Student: Which surface of the flagellar export chaperone FliS does this minibinder cover?

The target sequence: MQEQELSSPDVNELNRIKTILMLYEGASNFTKIARKKMEVGDSIGRSHYIGKTSAIIRELSNSLTMDGGDISRNLRNLYDFVHGCLHKAETQNDTKALDEAEKVIEILRSAWKELSSKN

The starting binder: SIEDLTPEEREELAEAVKTIKKEVERKKEIAKNNPNPLSAFLDEAPELWKEFSEEFENIKSEKVKELLKLILIMIIVEGILELIEEENQ

This is the structural model for those sequences.
Amino acid sequence: MQEQELSSPDVNELNRIKTILMLYEGASNFTKIARKKMEVGDSIGRSHYIGKTSAIIRELSNSLTMDGGDISRNLRNLYDFVHGCLHKAETQNDTKALDEAEKVIEILRSAWKELSSKN
Amino acid sequence: SIEDLTPEEREELAEAVKTIKKEVERKKEIAKNNPNPLSAFLDEAPELWKEFSEEFENIKSEKVKELLKLILIMIIVEGILELIEEENQ
């Protein structure tokens, strides 16, 4: 971490963006693991890693704010969609629903990774 | 924030935003030709990010670049939500 991260509103916002990126990276990894568990018929593993993914999405939904306005509302609506997909993947072994959840998480992870990189 | 931009930076931002909106809308219209428009758009969205990241290198102002990254996220999310709503209706 750079020594100049203290006492600036821009530094606090950058740290928040990095925290959000870490959550997206975790969600992306758990979704990929859940997919592998589904592929080999490991339903205990499926439920476990979907559960971890859902917990991260819940955390993102509860603490996410860029400005508290339209973007936050839109992201919460998108997270509600992801929760629905994860629920279908868990309860119905719905691999298409998991695929849609993973794709949304990957898009958001990639976007936030770019926001957290350089300068 | 947008309020800190010079008139030249605001013009640069406005023009780039128009280009982003046009391209996202084009991708959405192409996706609607697919039997599953949401899935088709989700497959294309990472390419949008890569494409605009390359175009953002031509932006002179670092403030405008950072704002454009945030705006691109907003526009892509809005596009996804619109396709979700159309499938539900």

Tutor: The binder's second and third helices lie across a helical face, with greasy target residues such as Leu78, Phe81, Ile107 and Leu115 bordered by Asn74, Lys103 and Glu114. All structures and binding effects here are computed, not measured. Each mutant is compared with the parent, the best design so far.

Student: Binder Leu42 packs on target Lys103, Val104 and Ile107, while binder Ser53 grazes target Glu114. Does L42E+S53D disrupt association?

Tutor: Yes, association is predicted to suffer, and no reliable pose emerges. A carboxylate against greasy side chains, or another beside Glu114, could be responsible.

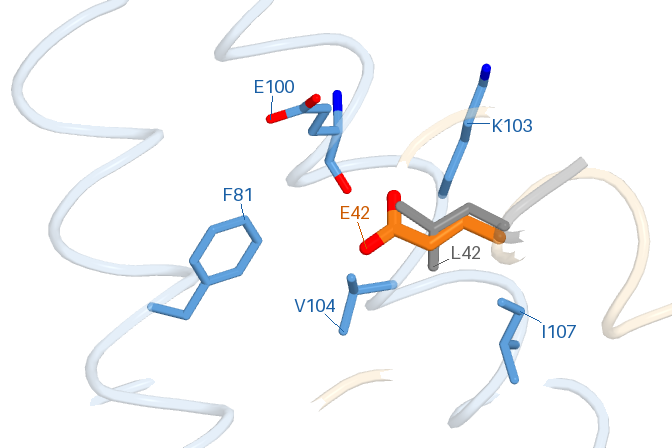
L42E laid onto the parent's pose, with the old side chain gray, the new one orange, and target residues including Lys103, Val104 and Ile107 blue. Throughout, dashed lines are the polar contacts of just the one model drawn; the discussion ignores those that don't recur across predictions.

Student: Binder Val77 rests on target Asn74 and Leu78; binder Pro46 has no steady contact. What is the expected outcome of P46F+V77H?

Tutor: Probably diminished binding, with the pose uncertain. Histidine may be too large and polar for valine's place, though the phenylalanine could also matter.

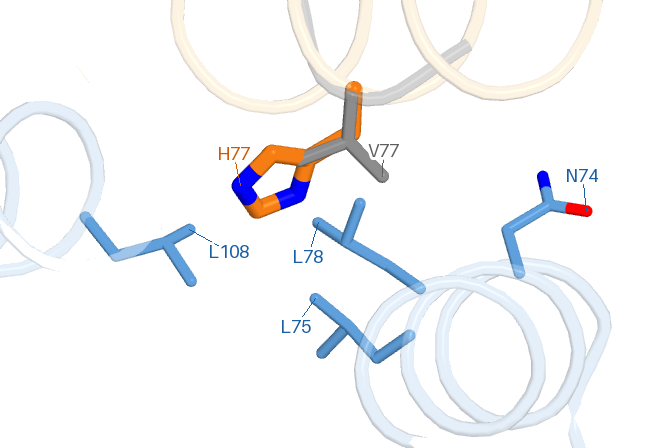
V77H with target Asn74, Leu75, Leu78 and Leu108.

Student: Binder Glu66 brushes target Leu115, and binder Leu81 lies against target Asn74, Asn77 and Leu78. Would E66G+L81I compromise the hold?

Tutor: Yes, the predicted hold weakens and the placement is unclear. Glycine and branched isoleucine both suit helices less well than the residues they replace, so either might unsettle the third helix.

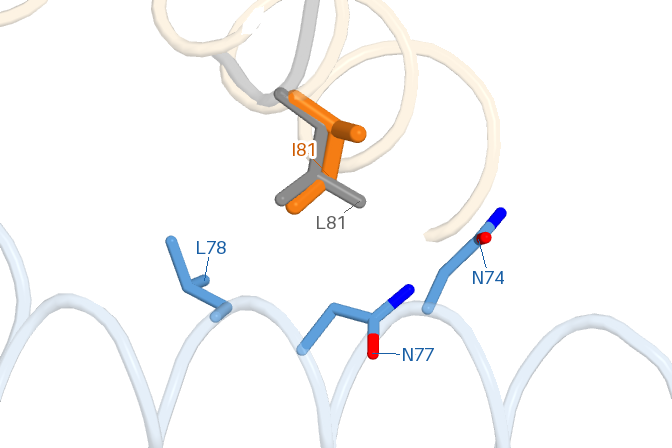
L81I with target Asn74, Asn77 and Leu78.

Student: Binder Lys69 forms a salt bridge with target Glu114, binder Glu66 still skims target Leu115, and binder Leu13 has no lasting contact. Does L13Y+E66K+K69R disrupt association?

Tutor: No, association is predicted to be greatly promoted, and this becomes the parent. Arg69 trades the salt bridge for packing on target Lys118, despite their like charges, while Tyr13 and Lys66 make no steady contact. That leaves the gain unexplained, and no single substitution can take credit.

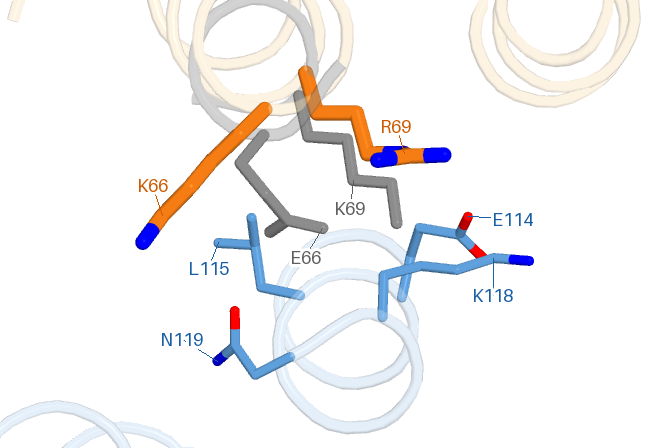
K69R and E66K with target Glu114, Leu115, Lys118 and Asn119.

Student: What is the expected outcome of L81H, replacing the binder leucine that touches target Asn74, Asn77 and Leu78?

Tutor: Probably much diminished binding, without a dependable pose. A rigid ring may fit poorly against that stretch of helix.

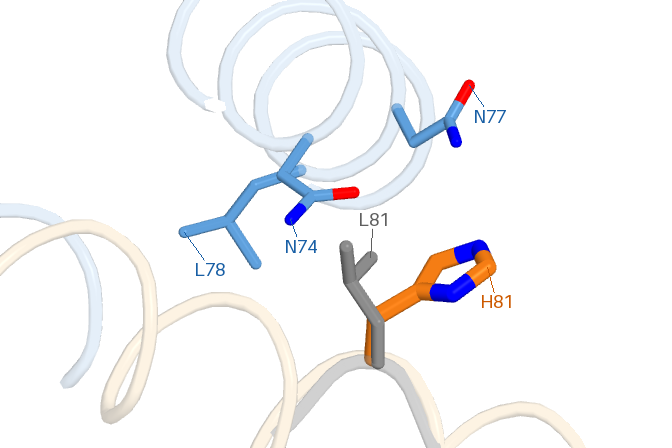
L81H with target Asn74, Asn77 and Leu78.

Student: Would L42F compromise the hold, given the leucine's packing around target Lys103 and Val104?

Tutor: Yes, likely severely, and the binder finds no convincing placement. Phenylalanine is still greasy, so size and shape seem to matter here too.

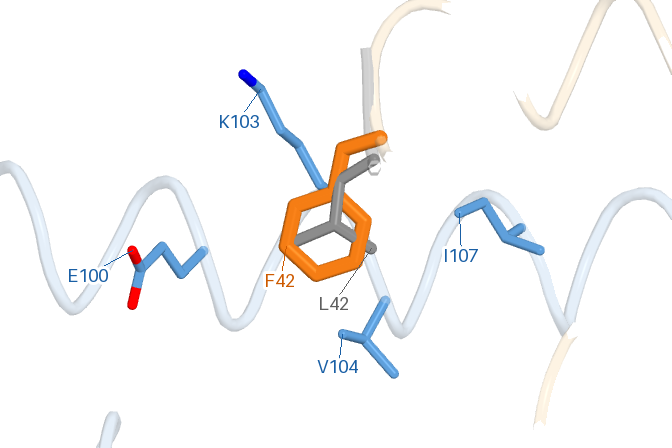
L42F with target Glu100, Lys103, Val104 and Ile107.

Student: Binder Leu38 packs on target Phe81, and binder Glu78 just reaches target Asn74. Does L38A+E78S disrupt association?

Tutor: Yes, the predicted disruption is large, leaving the pose unresolved. Alanine plausibly cannot cover Phe81 as leucine does, but the serine may contribute.

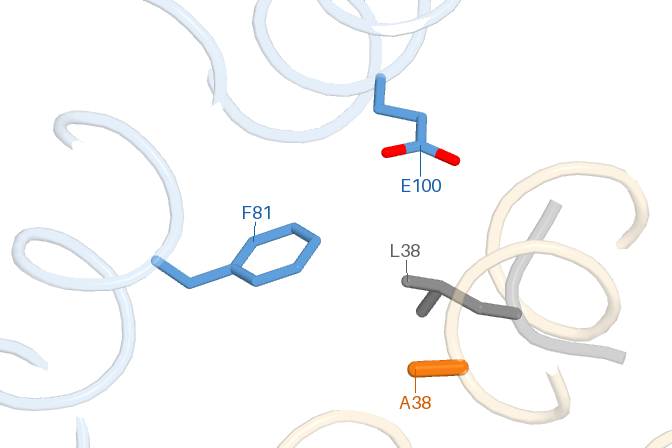
L38A with target Phe81 and Glu100.

Student: Binder Val77 and Leu81 both lean on target Asn74 and Leu78. What is the expected outcome of V77A+L81I?

Tutor: Probably far weaker binding, again with no trustworthy pose. Shrinking one side chain and reshaping its neighbor may leave Leu78 poorly covered. Both mutants carrying Ile81 lose ground, but neither isolates it.

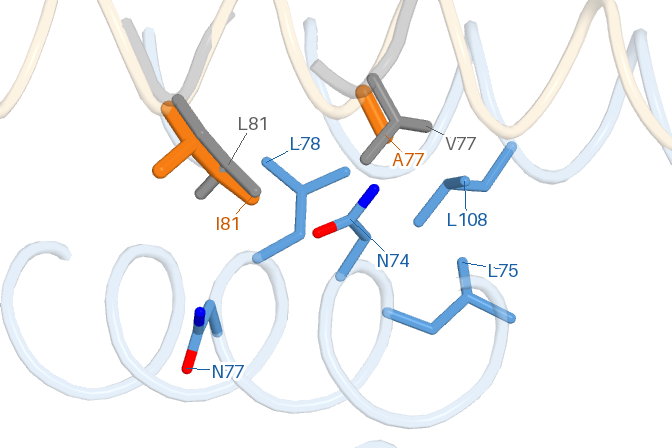
L81I and V77A with target Asn74, Leu75, Asn77, Leu78 and Leu108.

Student: Binder Glu57 makes a salt bridge with target Lys118, and binder Leu81 has its usual contacts. Would E57Q+L81M compromise the hold?

Tutor: Yes, likely compromising it. Gln57 loses the bridge, and Met81 keeps target Asn77 and Leu78 but leaves Asn74. Either loss could account for the decline.

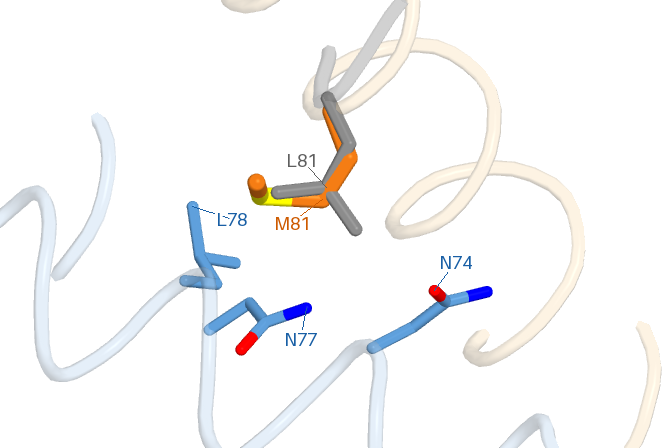
L81M with target Asn74, Asn77 and Leu78.

Student: Binder Leu67 has no steady target contact, unlike binder Leu81 beside target Asn74, Asn77 and Leu78. Does L67A+L81N disrupt association?

Tutor: No, predicted association improves, so both substitutions carry forward. Asn81 hydrogen-bonds to the backbone of target Asn74, and binder Ile73 gains packing on target Trp112. A compact, neutral amide may suit this partly polar spot better than histidine or the greasy options, although Ala67, still out of contact, could help indirectly.

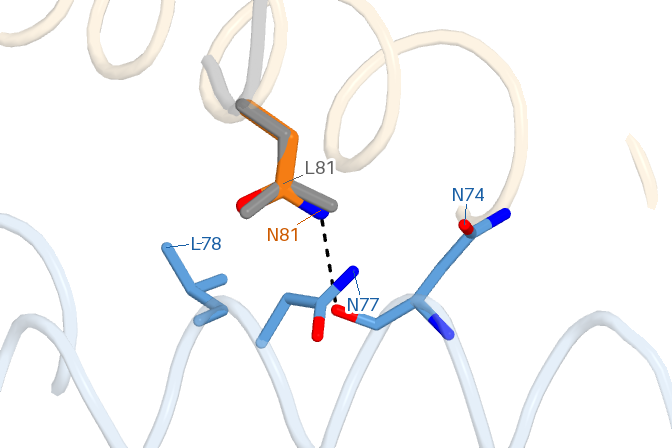
L81N with target Asn74, Asn77 and Leu78.

Student: Binder Trp49 packs on target Ala111 and Glu114. What is the expected outcome of W49Q?

Tutor: Probably improved binding, making this the parent. Gln49 packs on target Ile107 and hydrogen-bonds to its backbone. Binder Ser53 gains a hydrogen bond to target Glu114 and binder Leu42 reaches target Glu100, while binder Ser39 loses its bond to target Lys103. The slimmer side chain apparently lets the second helix settle differently.

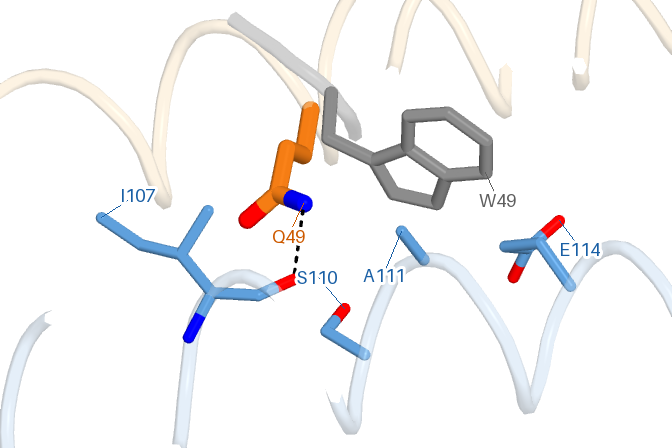
W49Q with target Ile107, Ser110, Ala111 and Glu114.

Student: Binder Ser53 now bonds to target Glu114, and binder Ile84 sits on target Phe81. Would S53R+I84Y compromise the hold?

Tutor: Yes, likely by a wide margin. Arg53 forms a salt bridge with Glu114, and Tyr84 touches target Asn77 as well as Phe81. However, binder Asn81 loses its backbone bond, and binder Gln49 and Ile73 lose their packing on target Ile107 and Trp112, respectively. The added bulk may pry the helices out of position.

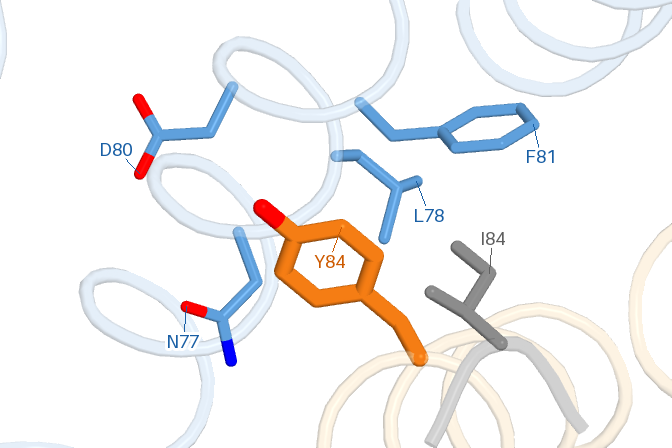
I84Y with target Asn77, Leu78, Asp80 and Phe81.

Student: Binder Glu62 makes no consistent contact. Does E62D disrupt association?

Tutor: No, predicted association is essentially unaffected, and the parent stays. Asp62 touches target Asn119, the chain's last residue, where a contact probably adds little.

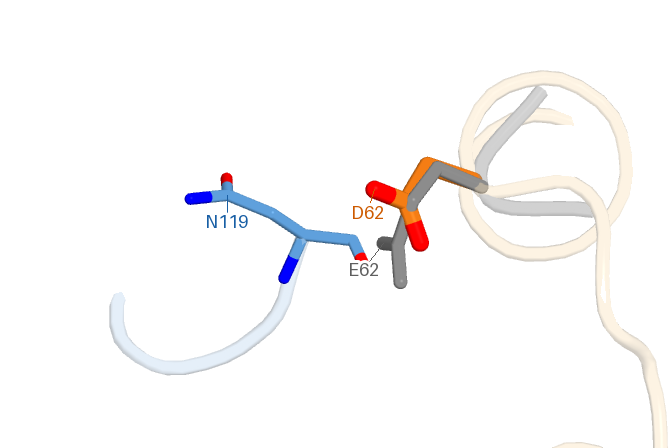
E62D with target Asn119.

Student: What is the expected outcome of L38Y, at the binder leucine covering target Phe81?

Tutor: Probably sharply diminished binding. Tyr38 keeps Phe81 and adds target Glu100, while binder Leu42 shifts from Glu100 to target Ile107. The ring may crowd its neighbor; together with the alanine mutant, this suggests leucine's size suits the site.

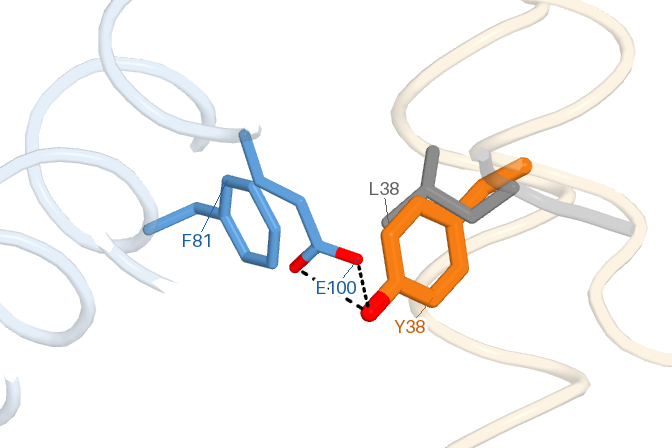
L38Y with target Phe81 and Glu100.

Student: Neither Asp4, in a binder loop, nor Lys66, in its third helix, steadily touches the target. Would D4G+K66Q compromise the hold?

Tutor: Unlikely; the hold would probably tighten, and this is the new parent. Gln66 packs on target Leu115 and hydrogen-bonds to its backbone, while binder Ile73 moves from Leu115 to target Leu108. The amide plausibly anchors the end of the target's helix, though Gly4, making no contact, cannot be ruled out.

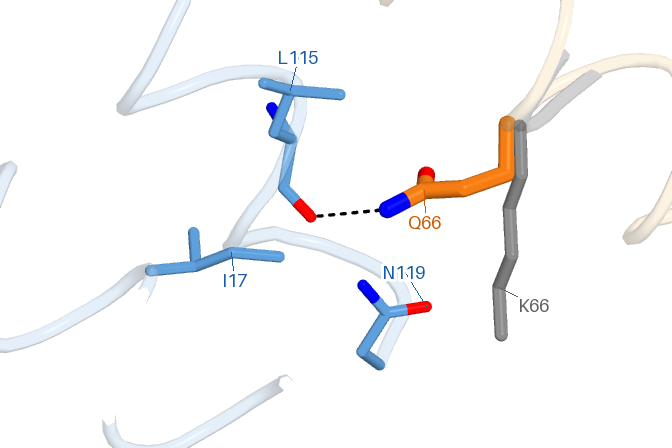
K66Q with target Ile17, Leu115 and Asn119.

Student: Binder Leu42 packs on target Glu100, Lys103 and Val104, binder Ile76 grazes target Ile107, and binder Asn81 bonds to target Asn74's backbone. Does L42V+I76V+N81D disrupt association?

Tutor: Yes, association is predicted to suffer badly. Val42 touches only target Lys103 and Ile107, and Val76 still barely reaches Ile107. Asp81 bonds to target Asn77 instead and packs on it and Leu78. Binder Val77 and Ile80 gain packing, but binder Gln49 and Gln66 lose their backbone bonds. Aspartate cannot donate a hydrogen bond as asparagine does, and valine has less reach than leucine, so either may shift the interface.

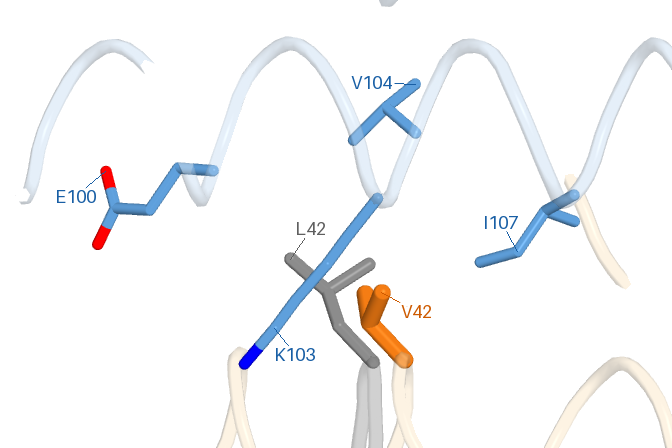
L42V with target Glu100, Lys103, Val104 and Ile107.

Student: Which design comes out best overall?

Tutor: The parent carrying D4G+L13Y+W49Q+E66Q+L67A+K69R+L81N relative to the start. It is predicted to bind far better than the starting binder, with a confidently modelled interface.

Its sequence: SIEGLTPEEREEYAEAVKTIKKEVERKKEIAKNNPNPLSAFLDEAPELQKEFSEEFENIKSEKVKQALRLILIMIIVEGINELIEEENQ

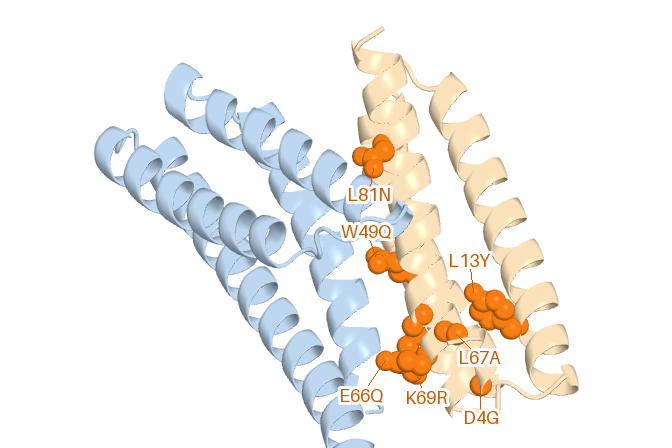
The final complex, with the target pale blue, the binder pale orange, and side chains that differ from the start as orange spheres.

Student: So what does this target want from a binder?

Tutor: The predictions favor medium-sized aliphatic side chains across the greasy face: binder Leu38 and Ile84 on target Phe81, binder Leu42 against target Lys103 and Val104, and binder Val77 on target Leu78. Binder Ile73 covers target Leu108, Ala111 and Trp112, though it is never varied.

They also favor neutral amides that reach the target's backbone: binder Gln49 to Ile107, Gln66 to Leu115 and Asn81 to Asn74, with only Gln49's benefit shown in isolation. Around these, binder Ser53 bonds to target Glu114, binder Arg69 packs on target Glu114 and Leu115, and binder Asp43 pairs with target Lys103.

They argue against rings at binder positions 38, 42 and 81. With less certainty, since the substitutions come in combination, they disfavor shrinking 38, 42 or 77, placing acids at 42 or 81, and enlarging 53, 77 or 84. An extra contact is no bargain if it dislodges the existing fit.